Client: A leucine on a surface loop sits amid the site I want to bind on ParE, a plasmid stabilization system protein from Mucilaginibacter.

The target is: MAKRRSLKIIILPTAQQDLREIVSFIAKDSPAYAKREKLLIIEIIDKLGYFPELGTIFNYKNVNARKFPFRSYLIIYRLIDDSLMEILSIHHHARSFSNNPALDTDDE

My starting minibinder, 86 residues long, is: MTNEELFEKLEKKVKKIKKEFYKKYGSGDDNYPVDEYFDRFDELYKEWLELPDGSSSERKLEILRMLLELIIAIIELIAEEEEAKQ

Structure prediction before any mutation:
Amino acid sequence: MAKRRSLKIIILPTAQQDLREIVSFIAKDSPAYAKREKLLIIEIIDKLGYFPELGTIFNYKNVNARKFPFRSYLIIYRLIDDSLMEILSIHHHARSFSNNPALDTDDE
Amino acid sequence: MTNEELFEKLEKKVKKIKKEFYKKYGSGDDNYPVDEYFDRFDELYKEWLELPDGSSSERKLEILRMLLELIIAIIELIAEEEEAKQ
């Protein structure tokens, strides 16, 4: 039995840019919080390498991708083969379940 | 603790969390992303039950690890939302 292994992870340029934009947005309010969020996103990406089937299968532009929600983010990735994972996008979801549902009503 | 005992404890834990979550935040509304975690948990839970008892110990262990990671993610998500209310 082989030891448990993480897949090799390639963060595509689009996902790298997504991460930079997320971090920059947060840093306007708190550079310390932005640093923490960046580390957490990197940690969840590493975890997905160890548990590649953790995310739900998701049809993304004719690609069988997977999605894993994490905090206010959605990590979109695909498995190229049994040894390689690509991070396609890191979507900043404006909505998590809200503390103020009246402000996030369907009139948007 | 055996893997079967752990599996049963994880299922009971999620059932309790799900009940308390929907009591507090309501069911029937879009509760993204927590509903996605519950759905994924249910998918993996069903796969575990369908595996033959002696034929795939490694797959069963992998599923248990993923179920644990999902529970941790659910607990952390709920804690973050409650912390944000303060």

Consultant: That is target L54, which meets M66, E69 and L70 on the binder's third helix. Every structure and effect I describe comes from computational prediction, not measurement. The best design so far serves as the template for each candidate.

Client: Binder R59 forms a salt bridge with target E53, and binder E81, also in helix 3, rests against target F97. Which direction does binding move with R59Y+E81T?

Consultant: Sharply downward, by prediction. No reliable bound arrangement emerges. Losing the salt bridge is a plausible cause, but the two mutations cannot be separated here.

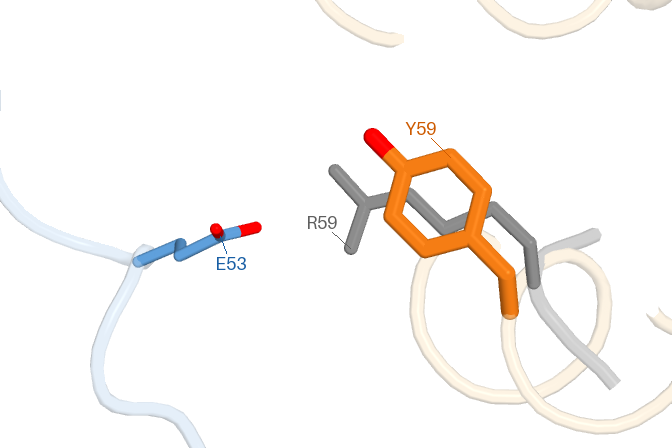
R59Y overlaid on the template's pose near target E53, with the old side chain gray, the new one orange and target residues blue. Each close-up shows one of several predicted models, with close polar atoms joined by dashes; the text follows the consensus of the predictions, so the two can differ.

Client: Binder M66 lies against target F51, E53 and L54. How do you rate M66E for affinity?

Consultant: Strongly negative, most likely, with no convincing complex predicted. Glutamate probably pays heavily to shed water on this greasy patch, and target E53 would repel it.

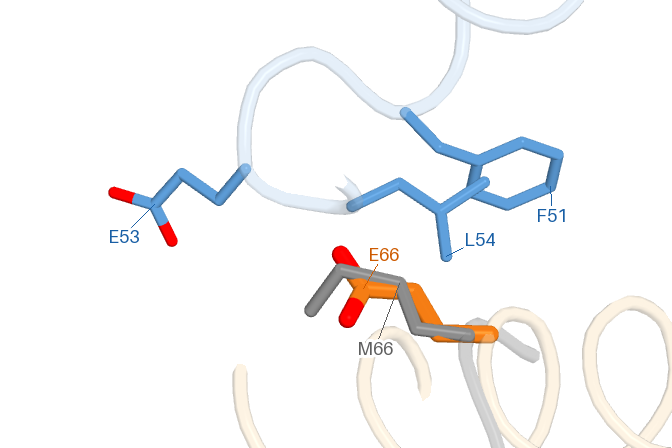
M66E overlaid on the template's pose, with target F51, E53 and L54.

Client: Binder K15, in helix 1, has no lasting target contact. Does K15E favour or disfavour binding?

Consultant: It favours predicted binding and enters the template. E15 makes no steady contact either, though binder Y32 gains a backbone hydrogen bond with target S96 and binder R40 meets target T56. Any link is indirect and unexplained.

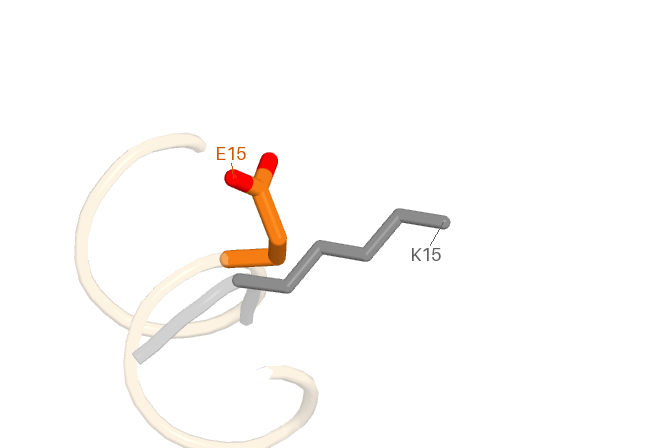
K15E, with no target residue close enough to draw.

Client: In helix 2, binder Y32 has that backbone bond and leans on target H93. Is the effect of Y32W positive, negative or null?

Consultant: Strongly negative in the prediction. W32 finds no steady partner and the binder shifts, losing contacts with target F97 and R95. The larger ring seems not to fit this particular arrangement.

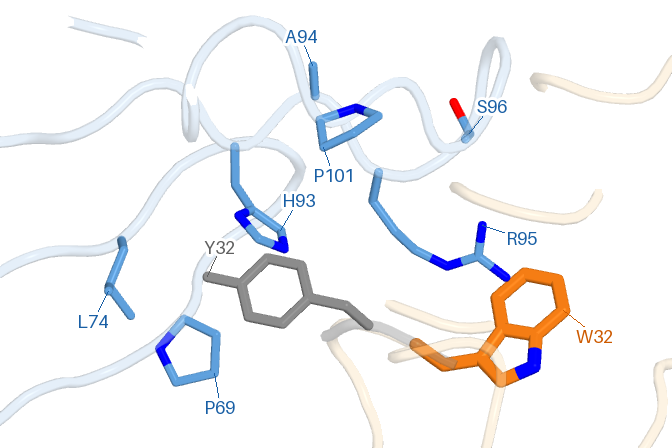
Y32W, with target residues including P69, H93, R95 and S96.

Client: Binder D29, in a loop, touches target S98. What does D29R do to the interaction?

Consultant: It loosens the modelled interaction. R29 only grazes that serine, and the binder loses its backbone bond to target S96 and contacts with target R95. A longer, oppositely charged side chain may unsettle the loop.

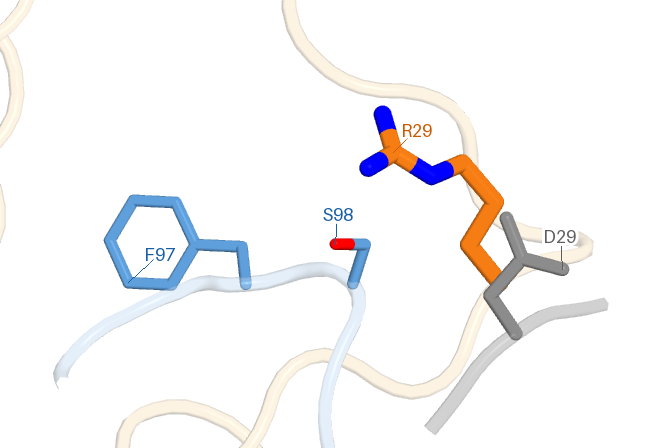
D29R, with target F97 and S98.

Client: Binder M66 covers target F51, E53 and L54, while binder A73, two turns along, scarcely reaches target F68. Does M66H+A73L do anything to binding?

Consultant: Yes, it greatly strengthens predicted binding, and this becomes the template. H66 keeps methionine's partners and hydrogen-bonds to the backbone of target E53, while L73 nestles against target K47, L54 and F68. The binder shifts, giving up contacts with target F97 and H93. Filling spare room and adding a polar anchor could both help, but neither is isolated.

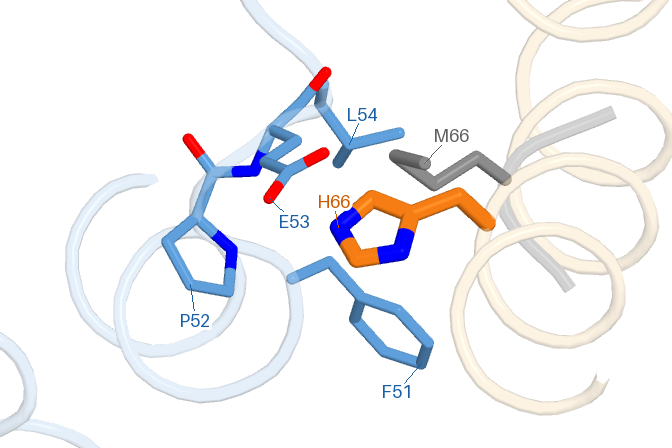
M66H, with target F51, P52, E53 and L54.

Client: Beside binder H66 on that patch, binder L70 touches target L54. Further along, binder E80 pairs with target R71. Which way does binding move with H66T+L70M+E80Q?

Consultant: Downward, as modelled. T66 loses target F51 and the backbone bond, M70 still touches target L54, and Q80 only brushes target R71. The shorter reach at 66 or the missing salt bridge could be responsible.

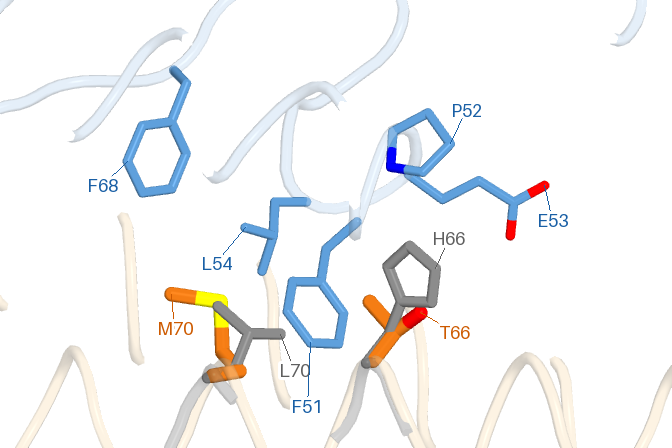
H66T+L70M, with target F51, P52, E53, L54 and F68.

Client: Binder R40, in helix 2, hydrogen-bonds to the backbone of target E53 and L54 and touches target T56, but sits near the like charge of target R66. Rate R40Y for affinity.

Consultant: Very negative, most likely; the prediction cannot place the binder with confidence. Tyrosine presumably cannot reproduce the way arginine donates hydrogen bonds to backbone carbonyls.

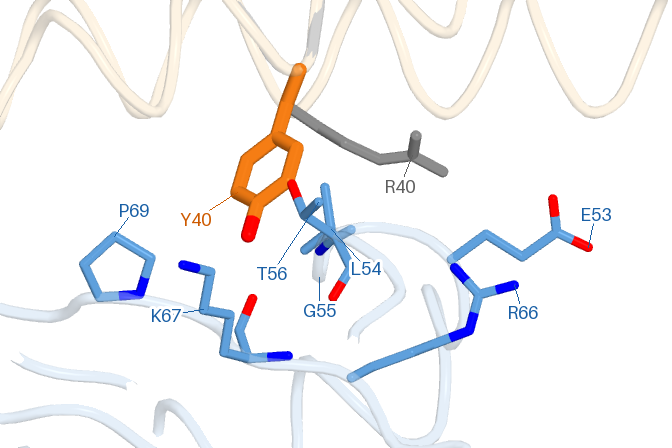
R40Y overlaid on the template's pose, with target residues including E53, L54, T56 and R66.

Client: Along helix 3, binder R59 pairs with target E53, binder E62 grazes target P52, and binder L73 contacts target K47, L54 and F68. Does R59Y+E62H+L73F favour binding or disfavour it?

Consultant: It heavily disfavours predicted binding. Y59 loses contact, H62 hydrogen-bonds to target E53, and F73 sits against target I44, F68 and F70 as the binder shifts. The bulky ring, the lost salt bridge or both may be to blame.

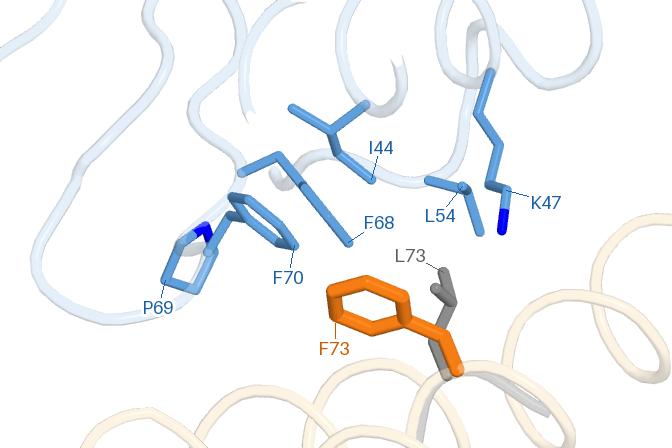
L73F, with target residues including I44, L54, F68 and F70.

Client: Binder R40 holds the target loop's backbone, and binder L44, a turn away, hardly reaches target E53. Is R40E+L44F positive, negative or null?

Consultant: Predicted to be very negative, with no dependable pose. Glutamate might seem suited to nearby target R66, but it cannot donate arginine's hydrogen bonds. That reading fits R40Y too, although L44F may contribute.

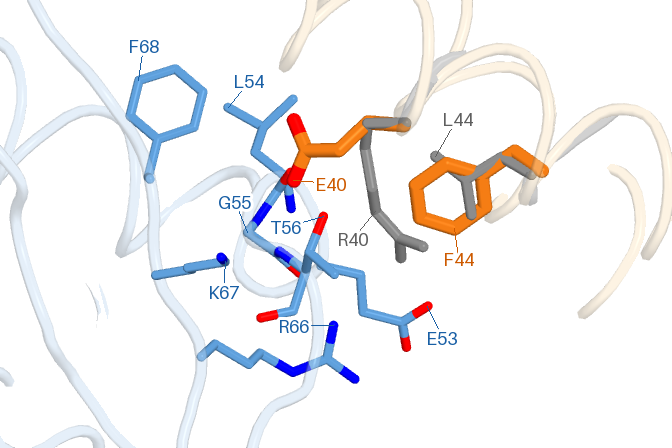
R40E+L44F overlaid on the template's pose, with target residues including E53, L54 and R66.

Client: Binder E36, in helix 2, rests on target P69, binder H66 on target F51, E53 and L54, and binder E80 pairs with target R71. Say what E36L+H66W+E80Q does.

Consultant: It loosens the computed interaction considerably. L36 keeps the proline contact, but Q80 loses the salt bridge, and neither W66 nor binder L73 holds target L54. Tryptophan may crowd the helix off that leucine, outweighing new contacts by binder Y32.

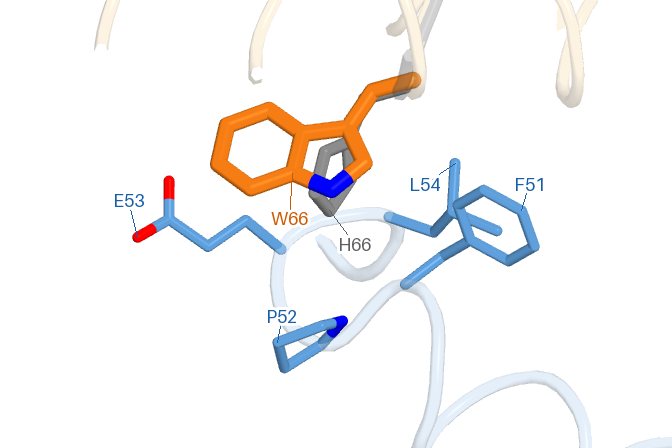
H66W, with target F51, P52, E53 and L54.

Client: Binder P33, early in helix 2, has no steady partner in this template. Does P33V do anything at all?

Consultant: Yes, it strengthens predicted binding and joins the template. V33 settles against target P69, probably supplying a small hydrophobic contact that proline misses.

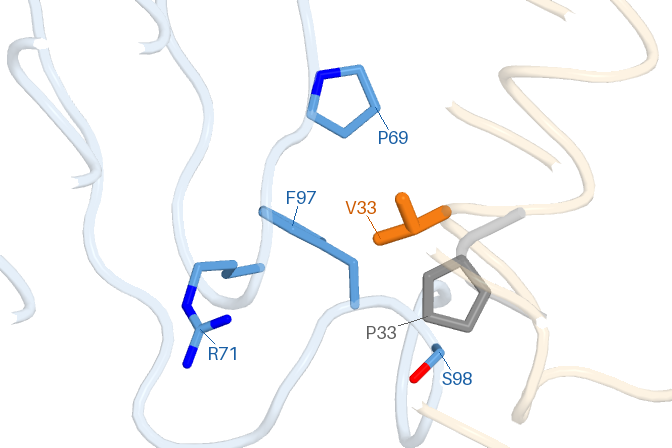
P33V, with target P69, R71, F97 and S98.

Client: Binder S27 sits in a loop without a regular target contact. Where does binding move with S27R?

Consultant: Nowhere; the prediction stays about flat and the template stands. Arginine finds no steady partner either, which probably explains it.

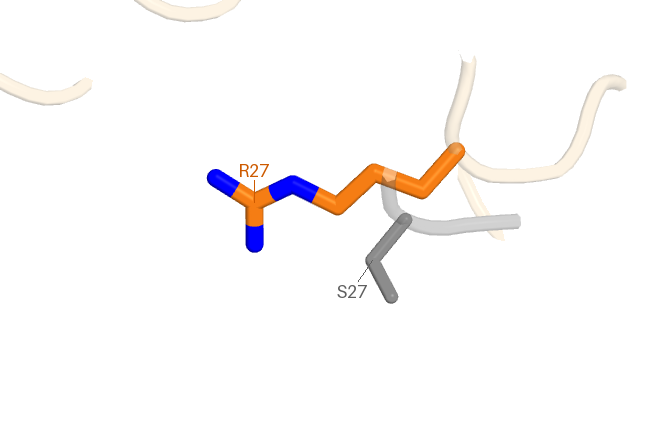
S27R, with no target residue near enough to show.

Client: Binder Y32 now touches target P101. How do you rate Y32W on this template?

Consultant: Null, most likely, for predicted affinity, so tyrosine stays. W32 touches target P69 as well as P101, without evident benefit. The earlier penalty is gone, perhaps because the binder now sits differently.

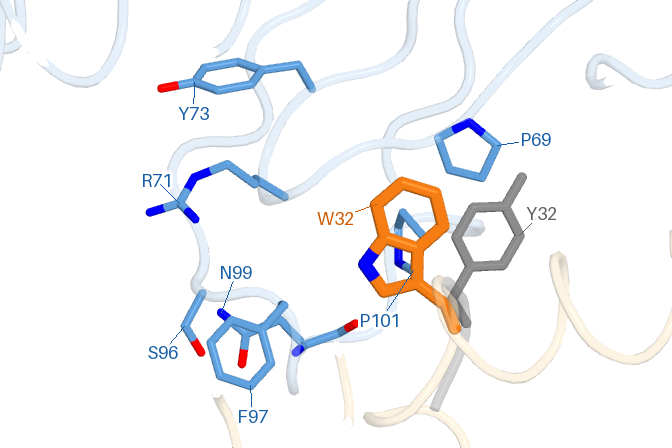
Y32W, with target residues including P69, R71, Y73 and P101.

Client: Binder N3, in helix 1, has no steady contact, while binder Y32 and E36 touch target P101 and P69 respectively. Does N3I+Y32W+E36G favour or disfavour binding?

Consultant: It favours modelled binding, and all three enter the template. W32 now lies against target P69, S72 and H93, G36 only skims that proline, and I3 has no partner. Binder R40 and E43 gain contacts with target T56. Since Y32W alone is neutral here, glycine may be making room for the ring, though a role for N3I remains possible.

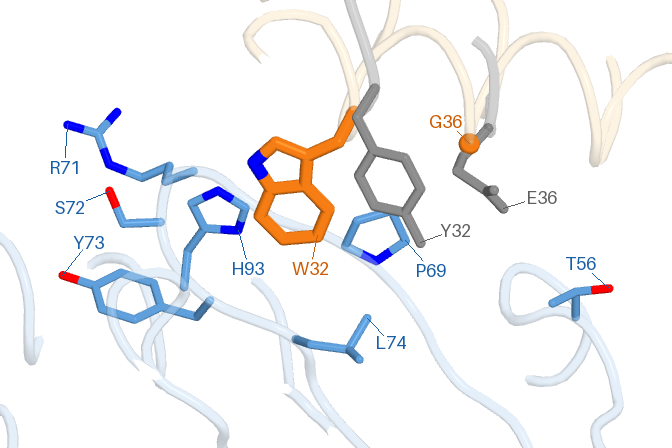
Y32W+E36G, with target residues including T56, P69, S72 and H93.

Client: Binder V33 touches target P69. Binder Y37, also in helix 2, covers target F68 and P69 and hydrogen-bonds to the proline's backbone. Binder H66 still holds target F51, E53 and L54. Is V33W+Y37V+H66Y positive, negative or null?

Consultant: Strongly negative, by prediction. W33 adds target F70 and R71, but V37 keeps only target F68. Y66 retains the backbone bond to target E53, yet it and binder E69 and L73 all lose target L54. Extra contacts at the edge apparently cannot repay losses at the centre.

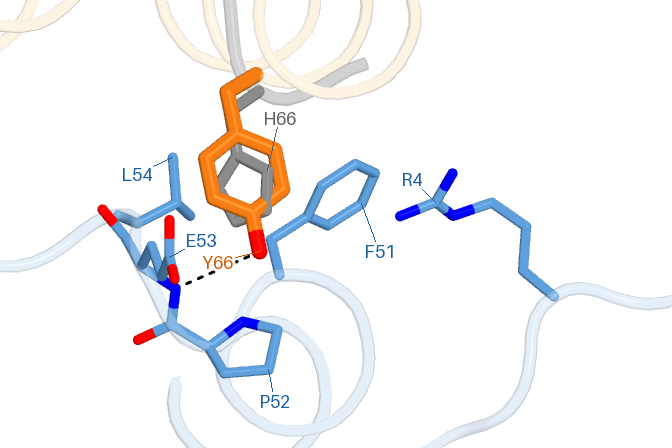
H66Y, with target R4, F51, P52, E53 and L54.

Client: Binder R65, in helix 3, lies against target R4, a like charge. What does R65I do to the interaction?

Consultant: Nothing notable; the predicted interaction holds and the template is unchanged. I65 touches target R4 and F51. The charge repulsion may be too weak for its removal to matter.

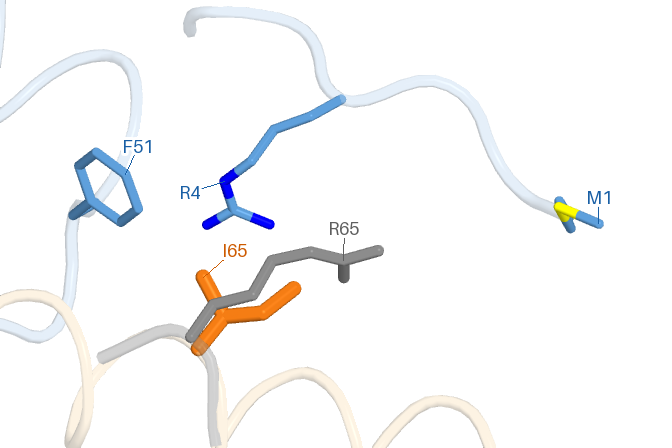
R65I, with target M1, R4 and F51.

Client: Which design comes out best overall?

Consultant: The one carrying N3I+K15E+Y32W+P33V+E36G+M66H+A73L, which has a confidently modelled interface and is predicted to bind far better than the start.

Its sequence is: MTIEELFEKLEKKVEKIKKEFYKKYGSGDDNWVVDGYFDRFDELYKEWLELPDGSSSERKLEILRHLLELIILIIELIAEEEEAKQ

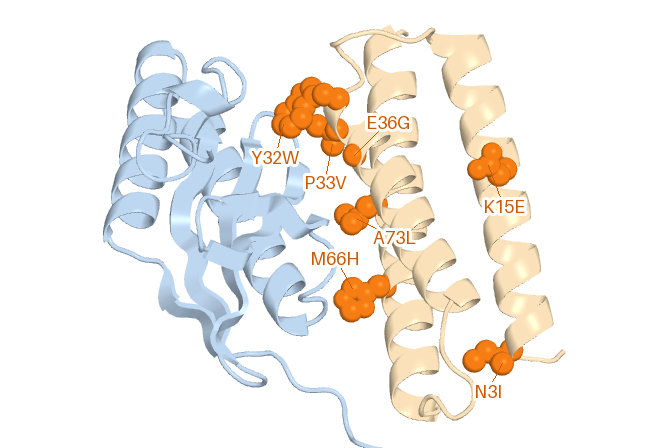
The whole final complex, with the target pale blue, the binder pale orange and side chains that differ from the start as orange spheres.

Client: So what does this target want from a binder?

Consultant: The predictions favour snug packing around target L54 by binder H66, E69, L70 and L73, with histidine also bonding to the target backbone. They favour hydrogen-bond donors on helix 2: arginine at 40 for the loop around target E53 and, less directly tested, tyrosine at 37 for target P69. That proline also suits valine at binder position 33, and tryptophan at 32 in the company of glycine at 36. The salt bridges from binder R59 and E80 to target E53 and R71 look worth keeping, though neither is tested alone.

They disfavour glutamate at binder position 66, replacing binder R40 and, on an early template, arginine at 29. Large aromatics at 66 or 73 appear only in losing combinations, each of which gives up packing on target L54. Above all, the predictions favour keeping that leucine covered.